Researcher: A helical glutamate stands out at this site, touched by all three loops of the starting nanobody. The target is small ribosomal subunit protein uS15 from Pseudomonadota.

Its sequence is: MSLSTEKKAAIVAEFGRDAKDTGSSEVQIALLTAQINHLQAHFAEHKKDHHGRRGLLRMVSRRRKLLDYLKRTDLALYQSTIARLGLRR

The nanobody starts as: EVQLVESGGGLVQPGGSLTLSCAASGFTVSDLLMAWYRQAPGKKRELVAGINRLGRIIYMDSVKGRFTISRDNAKNSVYLQMNSLRAEDTAVYYCAAFRFRGIDIDEYWGQGTLVTVSS

Predicted structure:
């Protein structure tokens, strides 16, 4: 399950340096956050989708790793990213 | 109620110019990511240009140097100046706005305005 192409492009436009910036940590964090939110609504409706639930857990773990990396390498950008995405510790 | 109303589409010769306008109501254009998307026949809708809440502007590669997005806060409007138009620019152009509310993203779309570049 994934976001629409239009919404993904909007996230890149909001957080990235150009329209193709899908590789920066803050963009990846933003994309994962939107995907996690989208999937959480799905699992409220479909309690027995255990395969999809494992995918959600992998996304959450990856986002944590990217956030930890960003915090170590660029604290100001980390703080801006979590504030703009509503991610508090 | 959020509304986005596009205007300025039409028929133009290759090499010509058009200015698209997007009048917004129900929000302030500087508070959201504002973007132009286009959809050519048989293709997916794609981002053309965007201006984010911080004023950062982005363009898709094929329009860089030819198109200019701008924002007029006094008129609560966004514009797309299209120069050096080519046949591949023929599409329905949509104004879109995205509100980032923490983990939620609200999206708003205009009705679309047709741009035809004919040789």
């Amino acid at each position: 399950m994934s976001l629409s192409t239009e919404k993904k492009a909007a996230i890149v436009a909001e957080f990235g340096r150009d329209a193709k910036d899908t590789g920066s940590s803050e963009v990846q964090i933003a994309l994962l956050t939107a995907q996690i939110n989208h999937l959480q609504a799905h699992f409220a409706e479909h309690k027995k989708d255990h395969h999809g639930r494992r995918g959600l857990l992998r996304m959450v773990s990856r986002r944590r790793k990217l956030l930890d990396y960003l915090k170590r390498t660029d604290l100001a950008l980390y703080q801006s990213t979590i504030a703009r995405l509503g991610l508090r510790r | 109620e959020v509304q986005l109303v596009e205007s300025g589409g039409g028929l133009v010769q290759p090499g010509g110019s058009l200015t698209l306008s997007c009048a917004a109501s129900g929000f302030t254009v500087s508070d959201l990511l504002m973007a132009w998307y286009r959809q050519a026949p048989g293709k997916k809708r794609e981002l053309v240009a965007g201006i984010n809440r911080l004023g950062r502007i982005i363009y898709m590669d094929s329009v860089k140097g030819r198109f200019t997005i701008s924002r007029d806060n006094a008129k609560n409007s966004v514009y797309l100046q299209m120069n050096s138009l080519r046949a591949e620019d023929t599409a329905v152009y949509y104004c879109a706005a995205f509100r980032f509310r923490g983990i939620d993203i609200d999206e708003y779309w205009g009705q679309g305005t047709l741009v035809t570049v004919s040789s």

Modeller: That is the target's Glu14. Numbering is sequential along each chain, with no antibody scheme. All structures and outcomes here are computed predictions, not measurements. Each variant is built on the best design so far, the reference, and compared with it.

Researcher: What about changing the binder's Asn52 to Thr and Arg56 to Met? They hydrogen-bond to the target backbone at Glu14 and Gly16, respectively.

Modeller: The variant scores far below the reference, with no reliable placement on the target. Losing those bonds may explain it, but neither change is isolated.

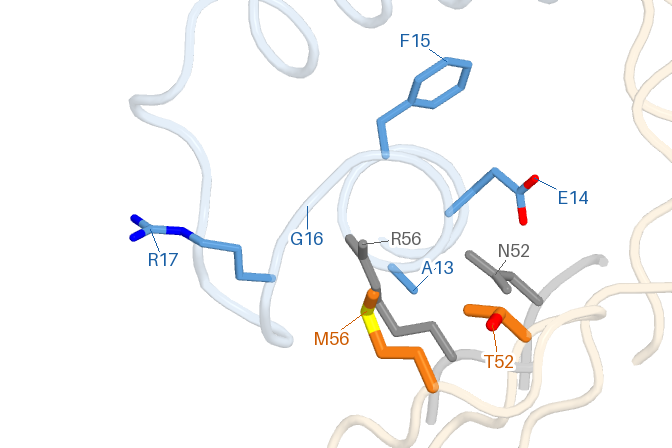
Asn52 to Thr and Arg56 to Met near target Glu14 and Gly16, with old side chains gray, new ones orange and target residues blue. Only one of the repeated predictions is pictured each time, with dashes for its possible hydrogen bonds; the text counts only contacts that most of the models share.

Researcher: And Leu33 to Pro with Phe100 to Gly? The leucine rests against target Ala10, Ala13 and Glu14, the phenylalanine against Ile11, Glu14 and Phe15.

Modeller: A large predicted loss, and the modelled arrangement is uncertain. Removing two bulky hydrophobic groups probably uncovers the target helix, and proline may distort the binder's backbone.

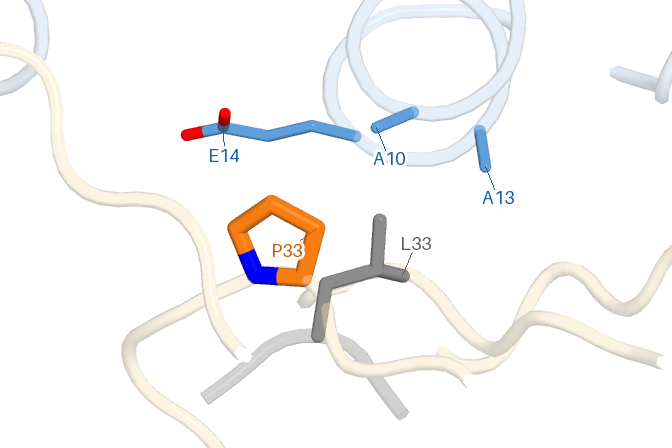
Leu33 to Pro beside target Ala10, Ala13 and Glu14.

Researcher: What does Arg53 to Thr do? The arginine forms a salt bridge with target Glu14 and lies near target Arg84.

Modeller: It ranks higher and becomes the reference. Thr53, in CDR2, sits against Glu14 and hydrogen-bonds to it through both backbone and side chain. A small, neutral polar residue plausibly holds the glutamate without repelling Arg84.

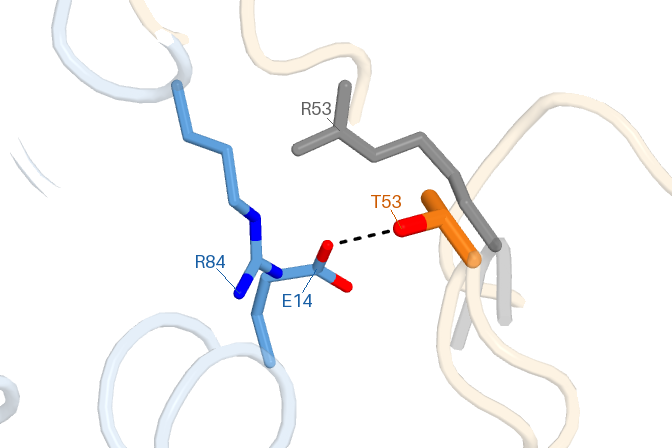
Arg53 to Thr with target Glu14 and Arg84.

Researcher: In CDR3, how about Gly102 to Pro and Asp104 to Glu? The glycine grazes target Arg84, Leu85 and Gly86; the aspartate hydrogen-bonds to target Asn37.

Modeller: A predicted gain, and both are kept. Pro102 meets Gly86 and bonds to Asn37 through its backbone, while Glu104 only brushes Asn37 and binder Ile103 stops packing there. Proline may steady the loop, though the credit cannot be divided.

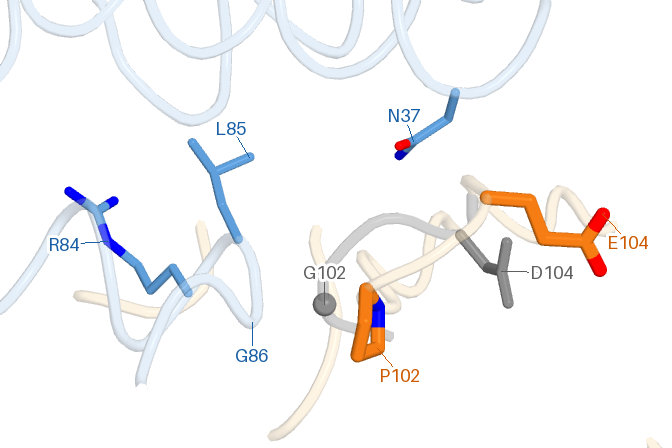
Gly102 to Pro and Asp104 to Glu near target Asn37 and Gly86.

Researcher: And Arg56 to Trp? In this reference, the arginine just skims target Gly16 and Arg17.

Modeller: That scores below the reference. Tryptophan finds no lasting contact, so a flexible polar side chain may suit this target loop better.

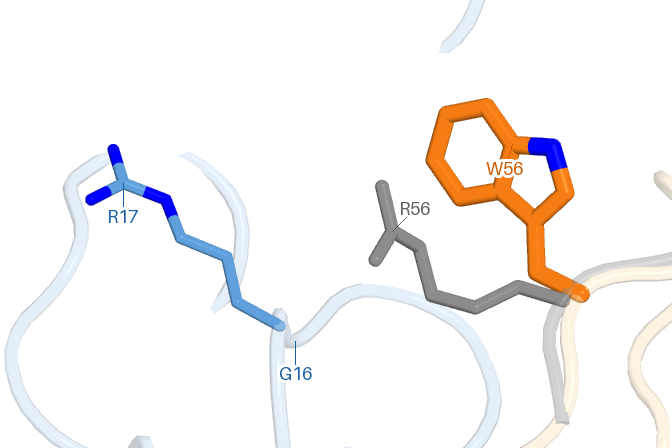
Arg56 to Trp near target Gly16 and Arg17.

Researcher: What about Arg101 to Thr with Asp106 to Leu? The first grazes target Leu85; the second has no regular partner on the target.

Modeller: The pair scores above the reference and is carried forward. Their own contacts are unchanged and do not explain the gain. Nearby, binder Ile105 gains a backbone hydrogen bond to target Lys7, and binder Glu107 trades its salt bridge with Lys7 for packing.

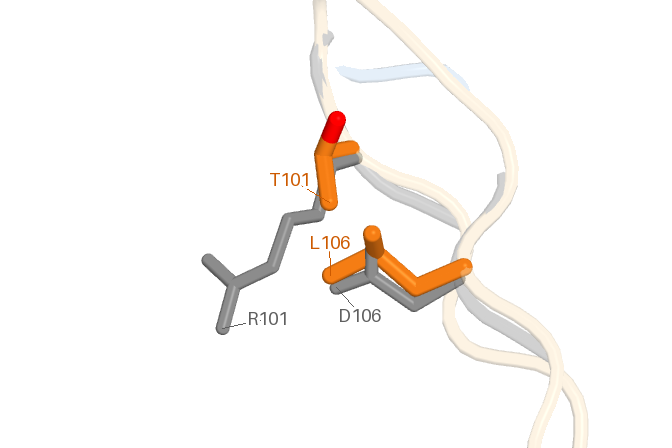
Arg101 to Thr and Asp106 to Leu, with no target residue close enough to draw.

Researcher: Suppose we change Phe100 to Asn and Thr101 to Asp. The ring covers target Ile11, Glu14 and Phe15, and the threonine brushes Leu85.

Modeller: The variant ranks far lower, with no dependable bound structure. Asparagine probably suits that hydrophobic patch poorly, and the added charge may contribute.

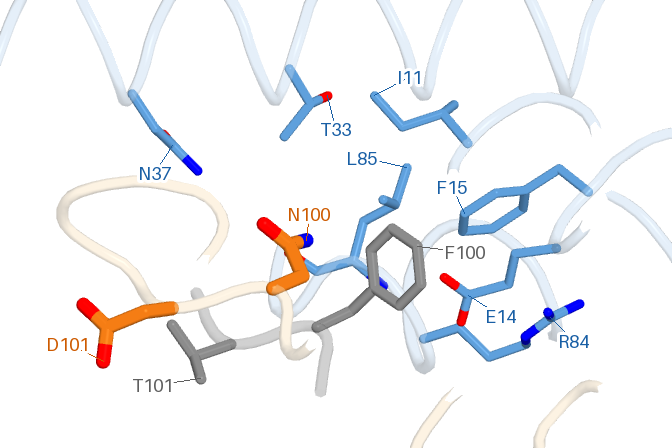
Phe100 to Asn and Thr101 to Asp near target Ile11, Glu14, Phe15 and Leu85.

Researcher: What of reverting Glu104 to Asp, given its faint contact with target Asn37?

Modeller: It scores about level, so Glu104 stays. Asp104 forms a salt bridge with target Lys7 to no evident benefit, hinting that position 102 mattered more in the earlier pair.

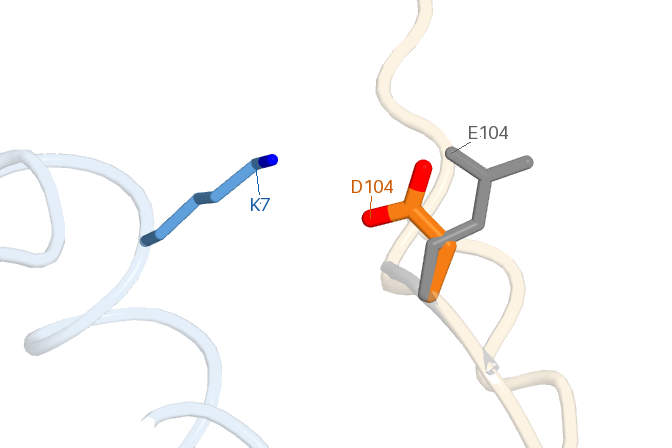
Glu104 to Asp beside target Lys7.

Researcher: And Thr53 to Arg with Ile103 to Tyr? The threonine hydrogen-bonds to target Glu14, and the isoleucine lightly meets Asn37.

Modeller: The ranking hardly moves, and the reference stands. Arg53 regains its salt bridge and now lies against target Arg84, bonding to its backbone, while Tyr103's backbone bonds to Asn37. Arginine's cost may depend on its surroundings, or tyrosine may offset it.

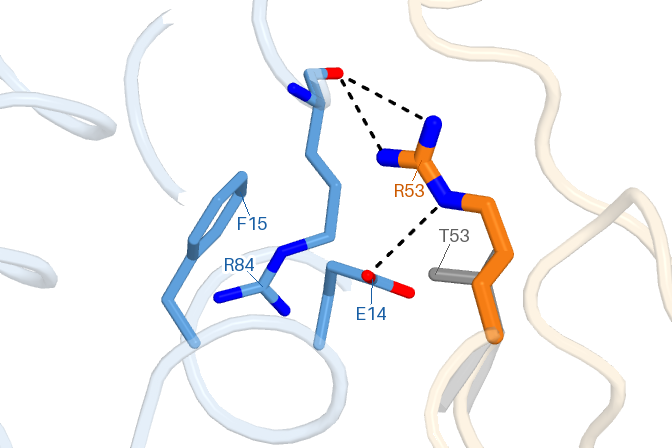
Thr53 to Arg with target Glu14, Phe15 and Arg84.

Researcher: How do Leu54 to Val and Phe98 to Glu fare? The old residues lean on target Arg84 and Ala10, respectively.

Modeller: They bring a large predicted loss. Both contacts persist, but binder Leu47 leaves target Ala9, and binder Ile105 loses its bond to Lys7. Burying a charge against alanine is the likelier cause, though valine may share the blame.

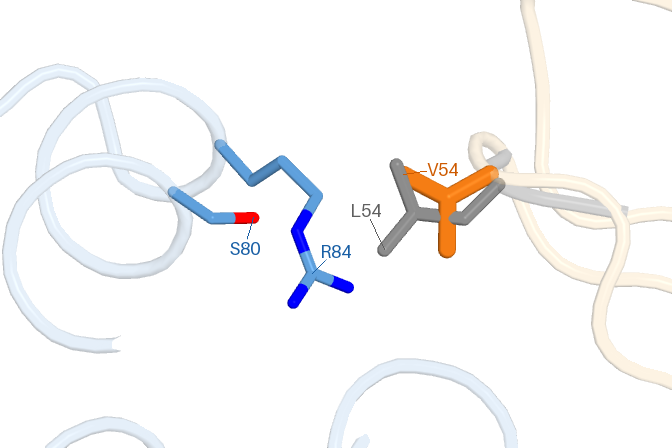
Leu54 to Val near target Ser80 and Arg84.

Researcher: What about Asn52 to Arg and Arg56 to Gln, the positions bonded to the target backbone at Glu14 and Gly16?

Modeller: This scores far below the reference. Arg52 bonds to the backbone of target Ala13, Glu14 and Gly16, but Gln56 has no stable contact and binder Thr53 loses its hydrogen bonds to Glu14. The long arginine seems to disturb its neighbours.

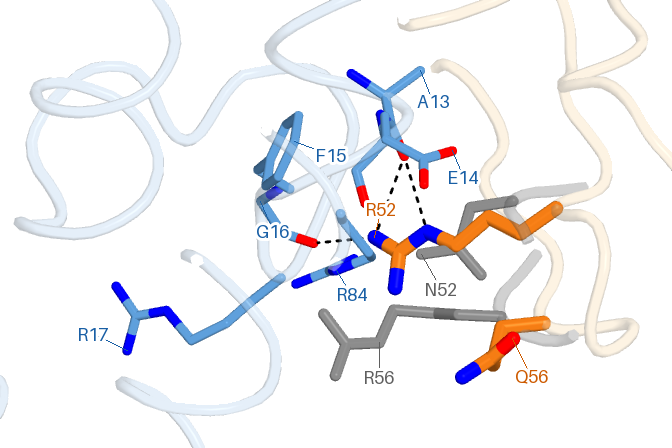
Asn52 to Arg and Arg56 to Gln beside target Ala13, Glu14 and Gly16.

Researcher: And Pro102 to Ala, where the binder's backbone bonds to target Asn37?

Modeller: Essentially a tie, so proline remains. Alanine keeps the bond and touches target Gly86, suggesting that the proline ring is dispensable.

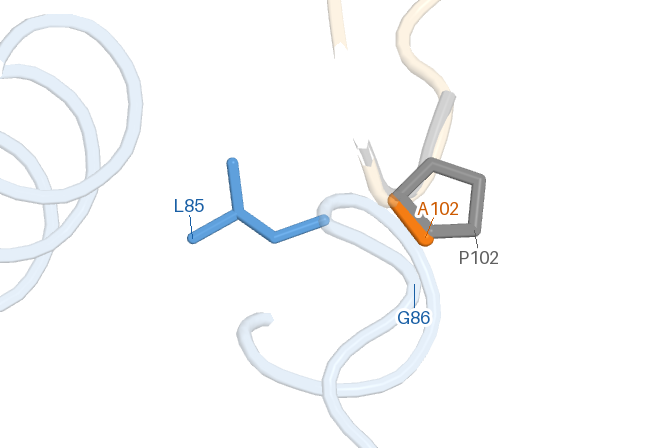
Pro102 to Ala near target Leu85 and Gly86.

Researcher: What does Phe100 to Met do, over target Ile11, Glu14 and Phe15?

Modeller: It ranks lower. Methionine retains only the Glu14 contact. Although hydrophobic, it apparently lacks the ring's breadth to cover Ile11 and Phe15.

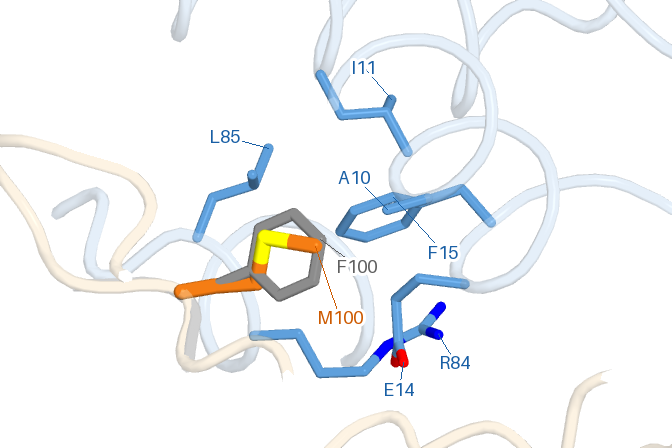
Phe100 to Met with target Ile11, Glu14 and Phe15.

Researcher: How about Thr53 to Glu and Pro102 to Tyr? The old residues bond to target Glu14 and Asn37, respectively.

Modeller: The result is a predicted loss. Tyr102 preserves the backbone bond, but Glu53 puts a negative charge beside Glu14, making repulsion the likely reason. Binder Ile105 also loses its bond to target Lys7.

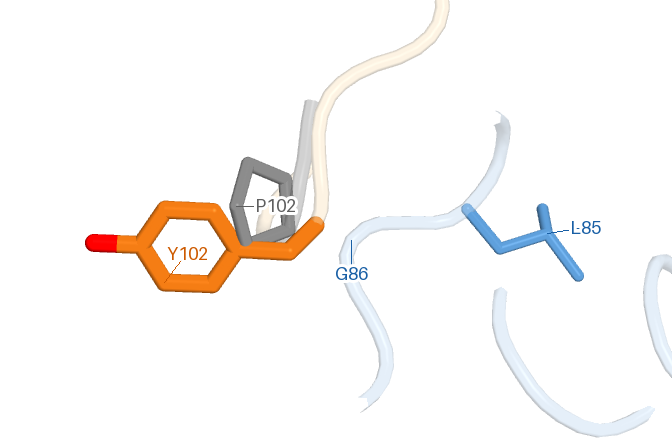
Pro102 to Tyr near target Leu85 and Gly86.

Researcher: And Val29 to Ile, a CDR1 position without consistent target contact?

Modeller: No appreciable difference, and valine stays. Isoleucine also sits clear of the target. Binder Ile105's bond to Lys7 disappears here too, so that bond alone probably matters little.

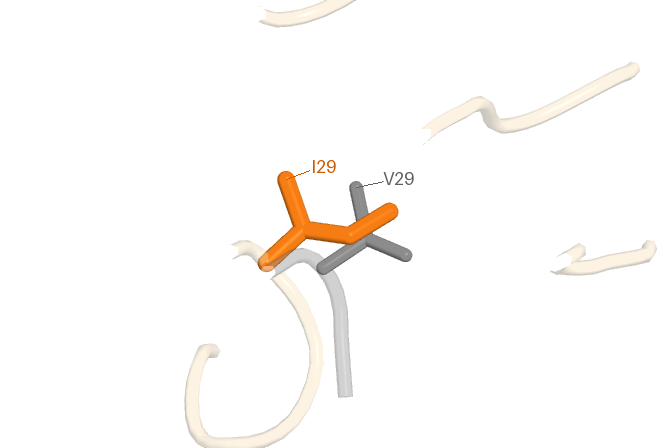
Val29 to Ile, with no target residue within drawing range.

Researcher: What about Pro102 to Tyr with Ile103 to Gln? The proline's backbone bonds to target Asn37, which the isoleucine grazes.

Modeller: They rank alongside the reference and are not kept. Both new residues bond to Asn37 through their backbones, and Tyr102 adds a backbone bond with target Leu85. Tolerance of tyrosine here points to Glu53 as the earlier problem.

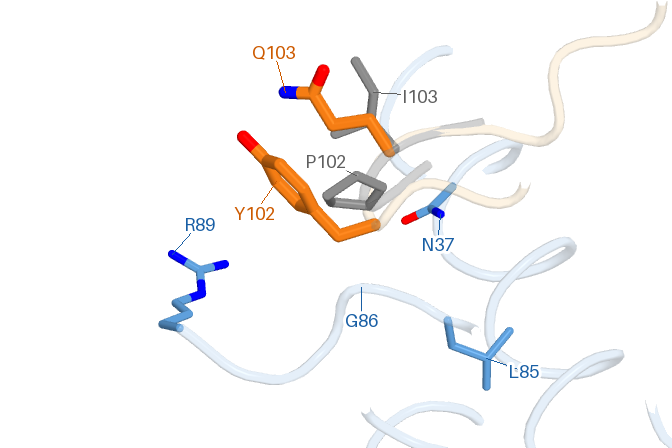
Pro102 to Tyr and Ile103 to Gln near target Asn37, Leu85 and Gly86.

Researcher: And Leu33 to Ile with Phe98 to Asn? Both old residues cover target Ala10, and the leucine also reaches Ala13.

Modeller: The predicted loss is large, and the binder cannot be placed reliably. Those alanines offer asparagine no side-chain partner, and isoleucine's branching may fit poorly; either could be responsible.

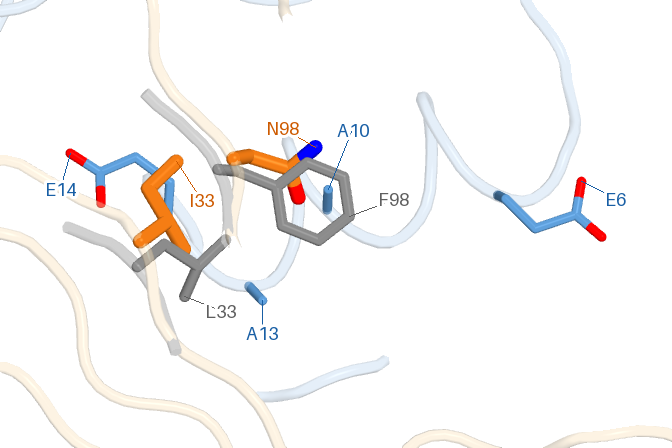
Leu33 to Ile and Phe98 to Asn beside target Ala10 and Ala13.

Researcher: What of Ile58 to Val with Pro102 to Ala? The isoleucine contacts target Ala13, Asp18 and Ala19; the proline bonds to Asn37.

Modeller: The variant scores about even, leaving the reference unchanged. Those contacts all survive, so the smaller side chains appear sufficient.

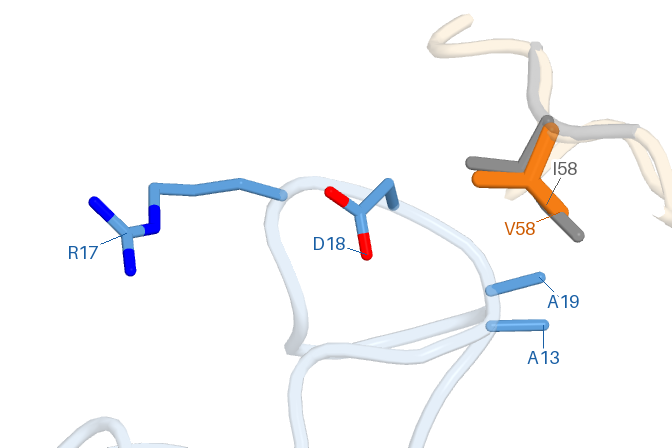
Ile58 to Val near target Ala13, Asp18 and Ala19.

Researcher: Which design ranks highest overall?

Modeller: The one carrying Arg53 to Thr, Arg101 to Thr, Gly102 to Pro, Asp104 to Glu and Asp106 to Leu. It scores far above the start, with a confidently predicted interface.

Its sequence is: EVQLVESGGGLVQPGGSLTLSCAASGFTVSDLLMAWYRQAPGKKRELVAGINTLGRIIYMDSVKGRFTISRDNAKNSVYLQMNSLRAEDTAVYYCAAFRFTPIEILEYWGQGTLVTVSS

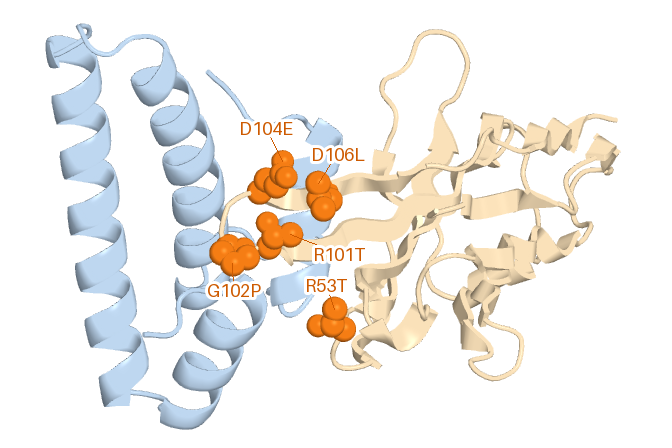
The whole final complex, with the target pale blue, the binder pale orange and side chains differing from the start as orange spheres.

Researcher: So what does this target want from a binder?

Modeller: The predictions favor hydrophobic cover for the helix around target Ala10, Ile11, Ala13 and Phe15, supplied by binder Leu33, Phe98 and Phe100, with the most direct evidence for the ring at 100. At target Glu14 they favor compact hydrogen-bonding residues, Asn52 and Thr53, with Arg56 reaching the adjacent loop. Framework Tyr37, Arg45 and Trp109 surround target Glu6, and Asp61 pairs with Lys20, though no variant tests these.

Binder positions 102 and 103 reach target Asn37 through their backbones and tolerate varied side chains. The predictions argue against an acid at 53, bulky replacements at 52 or 56, and polar residues in place of the rings at 98 and 100.